Engineer: The target is a peroxiredoxin-like family protein from Acinetobacter: MRLKQGNKGPNFELPDITGIQVNLDDYKGQKILVSFQRFAGCPFCNLRLHQMITRFPQWQEDLAVLVIFDSTLENLQQHANEHKPPFPVLADEKNTAYQDYGVEYSWLGVLKGSICRFPTMIKALAKGYVPKSLSGKKDTMPASFLIDEDGIIQVSYYGQDEGDYIPFDIIESFIQK

The starting minibinder is: DDDDDDEDDDEEEERVLRLLLYYFYEMAIEFYEYLKDLARNGDVNSDEYKALVEDYAAFLALFLAIVAAYIRSRARRQ

Here is the predicted structure of the unmutated complex.
Amino acid sequence: MRLKQGNKGPNFELPDITGIQVNLDDYKGQKILVSFQRFAGCPFCNLRLHQMITRFPQWQEDLAVLVIFDSTLENLQQHANEHKPPFPVLADEKNTAYQDYGVEYSWLGVLKGSICRFPTMIKALAKGYVPKSLSGKKDTMPASFLIDEDGIIQVSYYGQDEGDYIPFDIIESFIQK
Amino acid sequence: DDDDDDEDDDEEEERVLRLLLYYFYEMAIEFYEYLKDLARNGDVNSDEYKALVEDYAAFLALFLAIVAAYIRSRARRQ
Repeated sequence: MRLKQGNKGPNFELPDITGIQVNLDDYKGQKILVSFQRFAGCPFCNLRLHQMITRFPQWQEDLAVLVIFDSTLENLQQHANEHKPPFPVLADEKNTAYQDYGVEYSWLGVLKGSICRFPTMIKALAKGYVPKSLSGKKDTMPASFLIDEDGIIQVSYYGQDEGDYIPFDIIESFIQK
Repeated sequence: DDDDDDEDDDEEEERVLRLLLYYFYEMAIEFYEYLKDLARNGDVNSDEYKALVEDYAAFLALFLAIVAAYIRSRARRQ
């Protein structure tokens, strides 16, 4: 079931790519972006991760960022370590946080994104965001949650296709609140 | 000076097309397995299943277009 503004962000404790366990409740007192990605080899996910890394210096004093992938920790390390992300990148092997946040799965969404965002996929591949292994569920849709200092969701964004991520201007407006 | 740019562009195009072929082939296999699992669970007559089969056909059409583009790219480099 989708979450909405006013719901408490469900807690999770998940390993990041450095091996540290990260607990969402430890971030109370800060504004938080929780970003659910698809599988680690997805070109759209890697392009988005790069974009977030590029923007993060502008956000880091006002926003904690947690990025979650549908993969094993070992598979995620193989794909994500090259990005050297300045924020936690977490593996949810059991998809427990995906279920708790109501992340959706849609092959129609994959088809729609593949057609409507084909130039974006080309750009990602040309930049070298290439799949090394395609493990994990392939029909996962992205989803993002902006959580306030009290742990309450203020924006929930459920992507309608494989490349439909929360617009950056929504994140940046949330920071200013 | 600029003659090398044309050959580099063709090699890059072919590399990107190979990666697209790899990606879409793997996705097509996963989509097919999803449909097969739905069929095994007795849902083949629903409007939802029939729509997914049409979506899969569209996905295969996209894959075949990439195959054709790759074949043309290879022929141009010969």

Analyst: All structures and binding effects here are computed predictions, not laboratory measurements.

Engineer: Is F24Y/M27I/A58R expected to increase the binder's affinity?

Analyst: Yes, an increase is expected, making this the running best. On the binder's first helix, Y24 keeps the old contacts with target S114, F118 and M121, and I27 those with W107, V110 and K138. On its second helix, R58 grazes target I115, whereas alanine packed against L111. Binder L52 and D55 also gain target L108. No single change can take the credit.

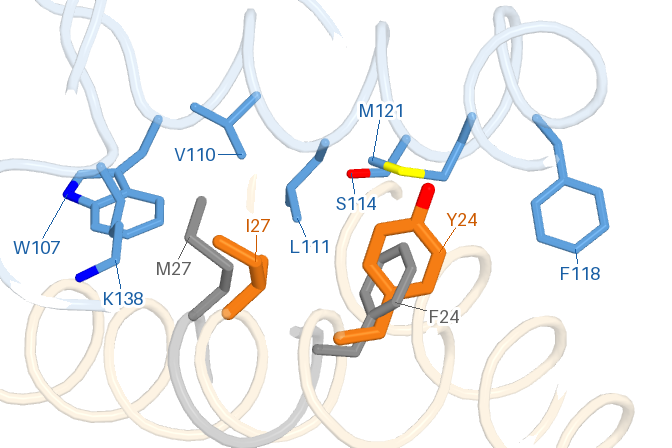
M27I and F24Y near target W107, V110, F118 and M121, with old side chains gray, new ones orange and target residues blue. These views use one predicted model apiece and draw its polar contacts as dashes; the description keeps to bonds found in a majority of the models.

Engineer: Classify Y24S as affinity-enhancing, affinity-reducing or neutral.

Analyst: Strongly affinity-reducing, by prediction. Tyrosine lay against target S114, F118 and M121; with serine, no reliable bound arrangement emerges. That patch probably needs a large ring to cover it.

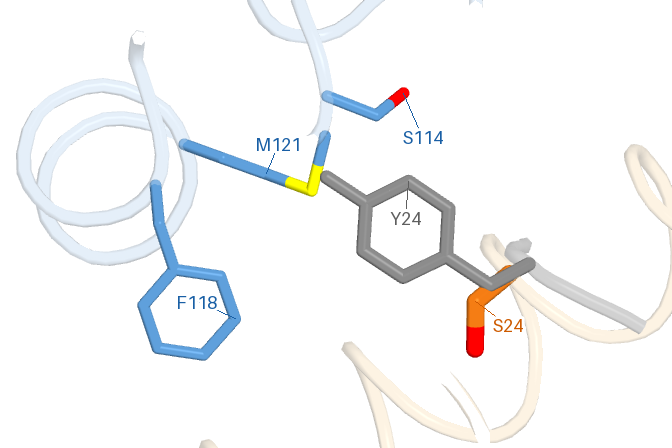
Y24S beside target S114, F118 and M121.

Engineer: Would the binder bind better or worse after Y23H?

Analyst: Much worse, as modelled. Tyrosine reaches target F39, P43, M121 and L134, while histidine keeps only M121. Binder Y22 and E26 lose L134 too. The smaller, more polar ring seems unable to fill this hydrophobic site.

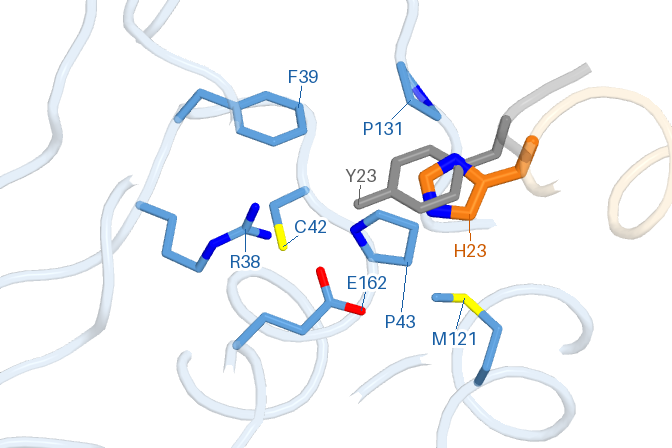
Y23H among target F39, P43 and M121.

Engineer: Does L19I make a better or a worse binder?

Analyst: Neither; predicted binding stays comparable, so leucine remains. Both isomers pack against target L125 and V130, which apparently tolerate either branching pattern.

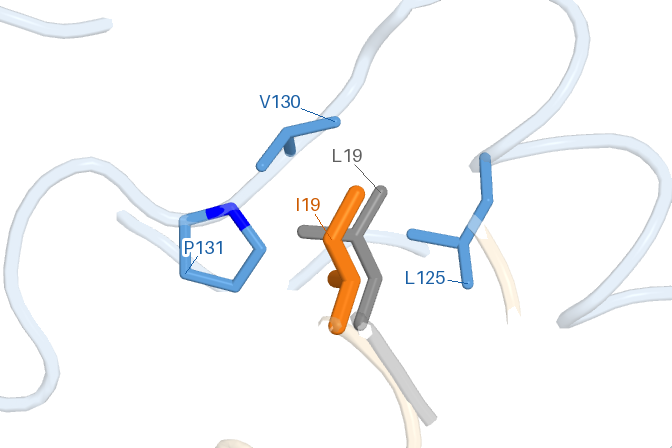
L19I next to target L125 and V130.

Engineer: Should we expect higher affinity from E30Q?

Analyst: No, a decrease is expected. Glutamate rests against target W107 and forms a salt bridge with K138. Glutamine keeps only W107. Their sizes are similar, so the negative charge probably matters.

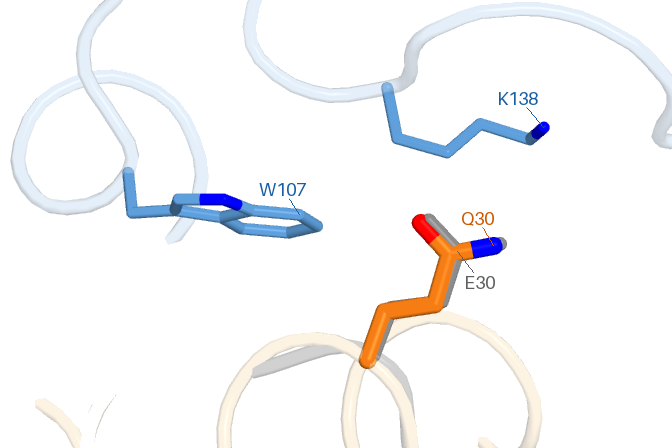
E30Q with target W107 and K138.

Engineer: How would you classify I27L/Y56L/L62Y?

Analyst: As strongly affinity-reducing in the prediction. L27 keeps target W107 and V110 but loses K138. Binder position 56 only brushes target L111 either way, and Y62 adds I115 to leucine's contact with F118. Binder Y23 also loses target F39. These modest shifts don't clearly explain so large a drop, or single out one change.

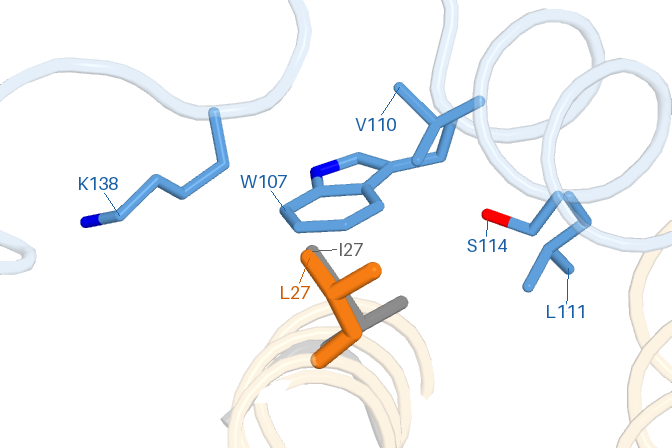
I27L near target W107, V110 and K138.

Engineer: Better or worse after L52Q?

Analyst: Predicted to be worse. Leucine, on the binder's second helix, packs against target L108; glutamine merely skims W107. Binder Y24 also loses target F118 and M121. A polar amide seems a poor partner for L108, even though binder Y23 gains a hydrogen bond to target R38.

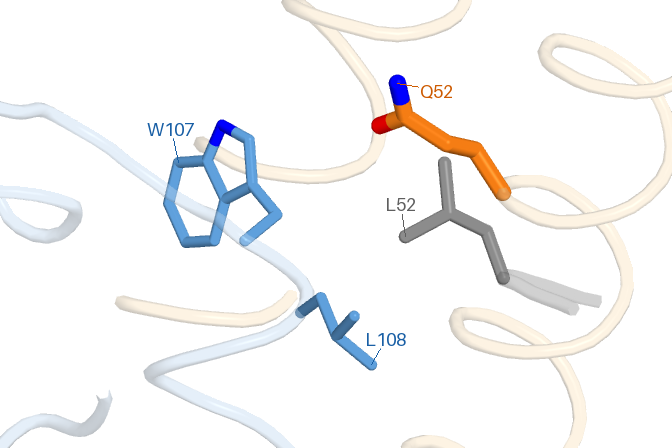
L52Q beside target W107 and L108.

Engineer: Assess whether D55L gives a better or a worse binder.

Analyst: A better binder is predicted, and it becomes the running best. Aspartate sat against target L108 and L111; leucine keeps both and adds K112 and I115. The likely benefit is replacing a charge, costly to shield from water, with a hydrocarbon that matches this largely greasy helix face.

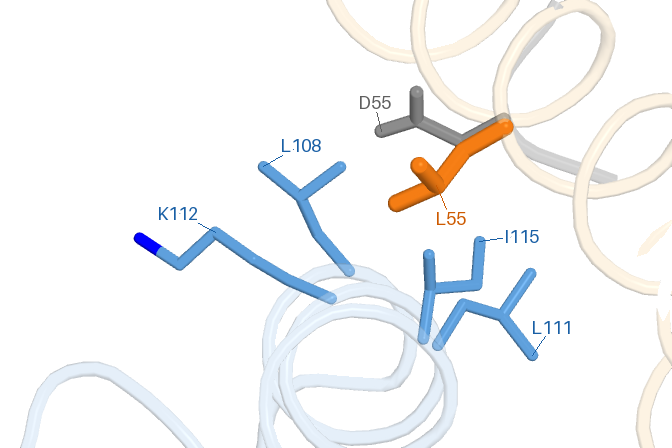
D55L against target L108, L111, K112 and I115.

Engineer: Is Y24G/F31L/L55K expected to raise affinity?

Analyst: No, a large decrease is expected, with no dependable pose. The changes remove binder Y24's ring from target F118 and M121, shrink F31 where it met W107 and L111, and put a positive charge near target K112. Losing the Y24 ring might suffice, given Y24S, but the effects aren't separable.

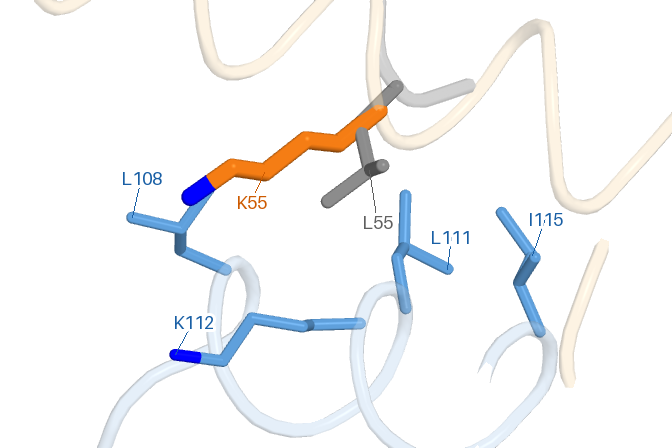
L55K, laid onto the earlier design's pose, near target L108, L111, K112 and I115.

Engineer: Where does Y56L fall: enhancing, reducing or neutral?

Analyst: Neutral, by prediction, so tyrosine stays. Its packing against target L111 fades to a graze with leucine, suggesting that contact contributes little. The earlier I27L/Y56L/L62Y drop therefore more likely involved the other changes.

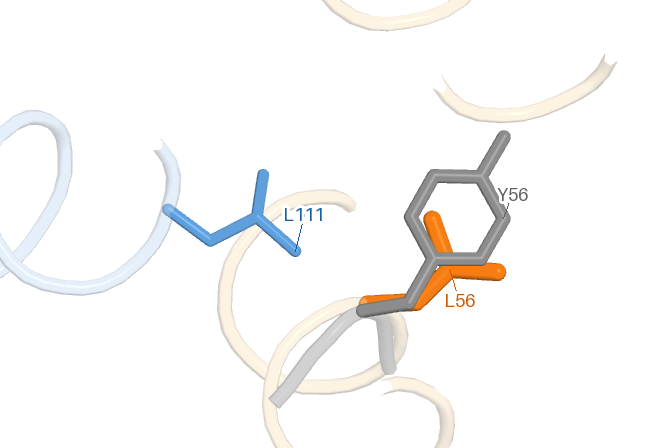
Y56L beside target L111.

Engineer: Would binding be better or worse with I66M?

Analyst: Neither, it should be similar in the model, and the running best stands. Both side chains meet target F118 from the binder's second helix, so either hydrophobic shape seems adequate.

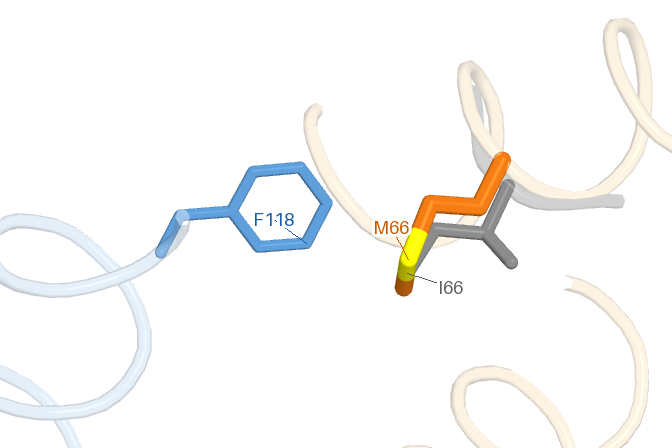
I66M next to target F118.

Engineer: Does V16I/Y23R/E30I yield a better or a worse binder?

Analyst: A much worse one is predicted. I16 retains target A126. R23 keeps M121 and forms a salt bridge with target E162, but gives up F39, P43 and L134 and sits near the like-charged R38. I30 still touches target W107 and K138, without the salt bridge. The losses echo Y23H and E30Q, though their shares are unknown.

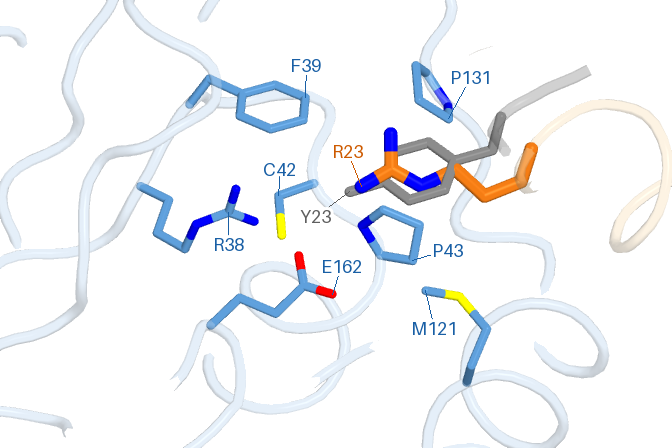
Y23R among target R38, F39, P43, M121 and E162.

Engineer: Is an increase in affinity expected from I27E?

Analyst: No, a decrease is expected. Isoleucine packs against target W107, V110 and K138. Glutamate keeps only V110, and although it hydrogen bonds to S114, it brings its charge close to target E162. Lost packing and repulsion plausibly outweigh the new bond.

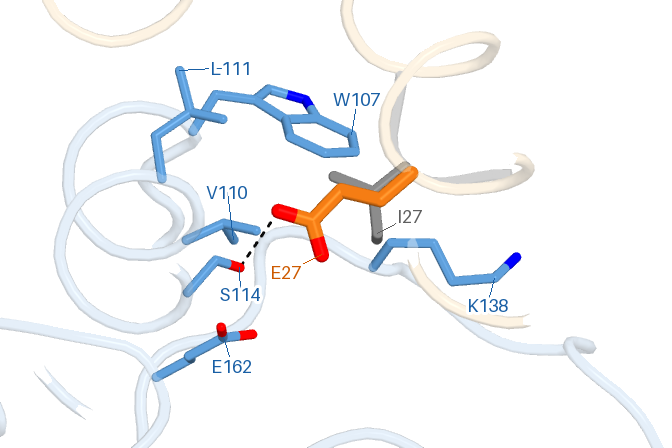
I27E near target W107, V110, S114 and E162.

Engineer: Classify the L19F/A51G/F59K variant.

Analyst: Predicted to be strongly affinity-reducing, with no convincing complex. Binder L19 had fitted against target L125 and V130, F59 lay on L111 and S114, and A51 had no consistent partner. Crowding from phenylalanine, a helix loosened by glycine or lysine on a greasy surface could each contribute.

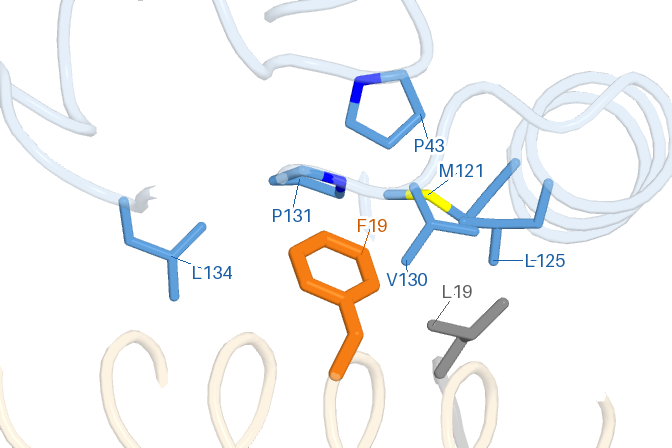
L19F near target L125, V130 and P131.

Engineer: Would the binder do better or worse with F31R?

Analyst: Far worse, as computed. Phenylalanine, on the binder's first helix, contacts target W107 and L111, whereas arginine leaves no trustworthy pose. A long, charged side chain may be hard to accommodate there.

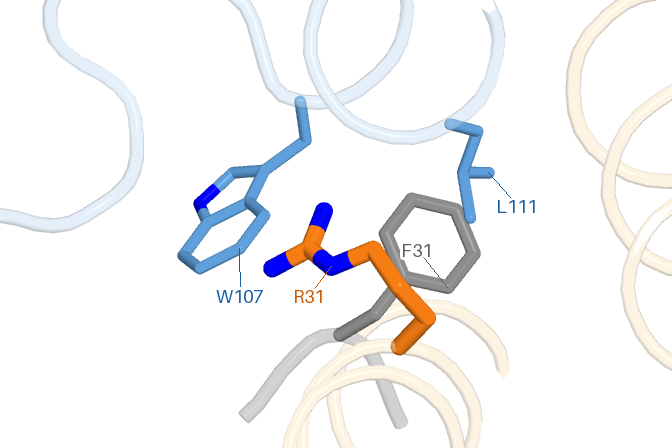
F31R beside target W107 and L111.

Engineer: Assess I27G: a better binder or a worse one?

Analyst: Much worse in the prediction, which finds no settled binding mode. Glycine removes the side chain that met target W107, V110 and K138, probably leaving a gap and weakening the binder's helix.

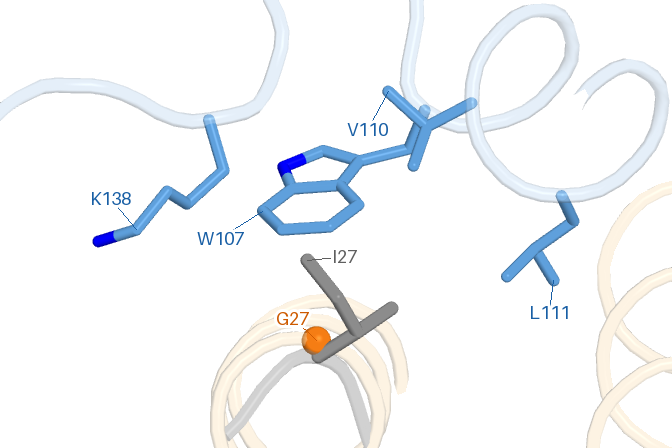
I27G, laid onto the earlier design's pose, near target W107, V110 and K138.

Engineer: Is F31S expected to increase affinity?

Analyst: Yes, an increase is expected, and this becomes the running best. Serine still touches target W107 and L111. Further along the helix, binder R15 and Y22 gain hydrogen bonds to the backbone of target A126 and P131, respectively, and Y22 gains V130, while binder Y23 loses L134 and I27 loses K138. The ring is evidently dispensable. Perhaps a small residue lets the helix settle differently, which bulky arginine would not.

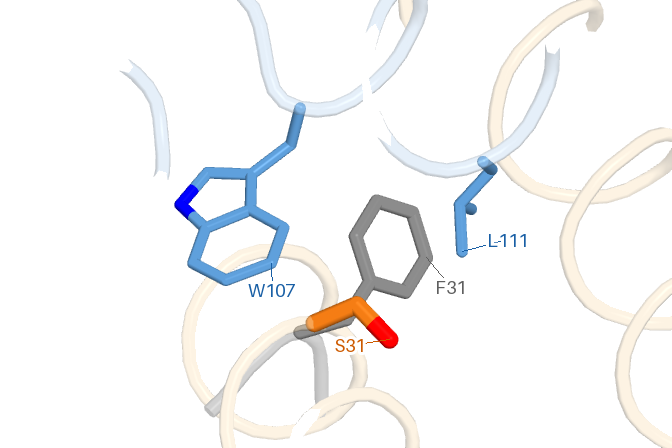
F31S beside target W107 and L111.

Engineer: Which class fits V16P/L55I/F59D?

Analyst: Strongly affinity-reducing, by prediction. P16 gives up target A126 and barely reaches L125, and the new backbone hydrogen bonds from binder R15 and Y22 vanish. I55 trades target L108 for I115. D59 hydrogen bonds to target S114 but puts a charge against L111 and I115, where phenylalanine lay. Helix distortion by proline and a poorly solvated aspartate are plausible causes, neither isolated.

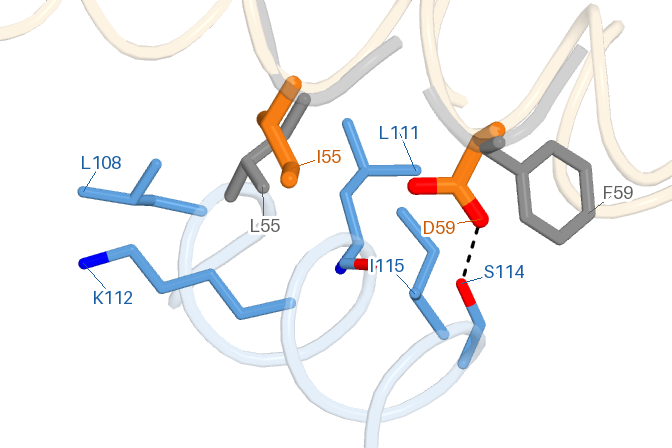
L55I and F59D near target L108, L111, S114 and I115.

Engineer: Which design is best overall?

Analyst: The one carrying F24Y/M27I/F31S/D55L/A58R, predicted to bind far better than the start, with a confidently modelled interface: DDDDDDEDDDEEEERVLRLLLYYYYEIAIESYEYLKDLARNGDVNSDEYKALVELYARFLALFLAIVAAYIRSRARRQ

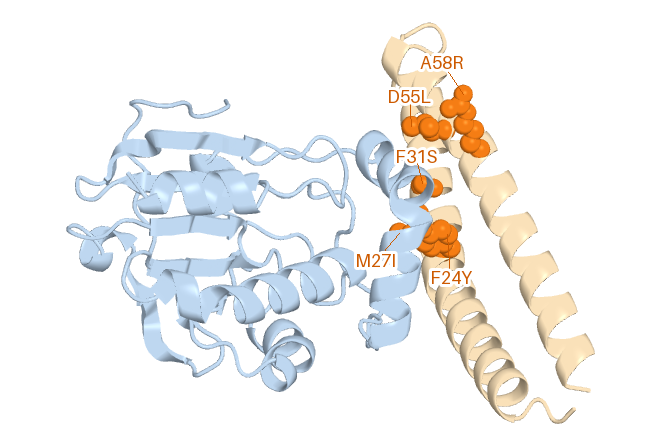
The final complex, target pale blue and binder pale orange, with side chains that differ from the start as orange spheres.

Engineer: What does this target want from a binder?

Analyst: The predictions favor hydrophobic coverage by both binder helices. On the first, they favor large aromatics at 23, against target F39, P43 and M121, and at 24, against S114, F118 and M121. Position 27 suits isoleucine against target W107 and V110, position 30 glutamate paired with K138, and position 31 a small serine. On the second helix, they favor leucines at 52 and 55 against the target's L108 face. Similar hydrophobic residues are tolerated at binder positions 19, 56 and 66.

The predictions argue against shrinking binder residues 23, 24 or 27, neutralizing 30, and placing arginine at 31, glutamine at 52 or acids at 27 and 55. Proline at 16 and charges at 59 are suspect, though seen only alongside other changes. In these models, a new hydrogen bond or salt bridge seldom makes up for lost hydrophobic packing.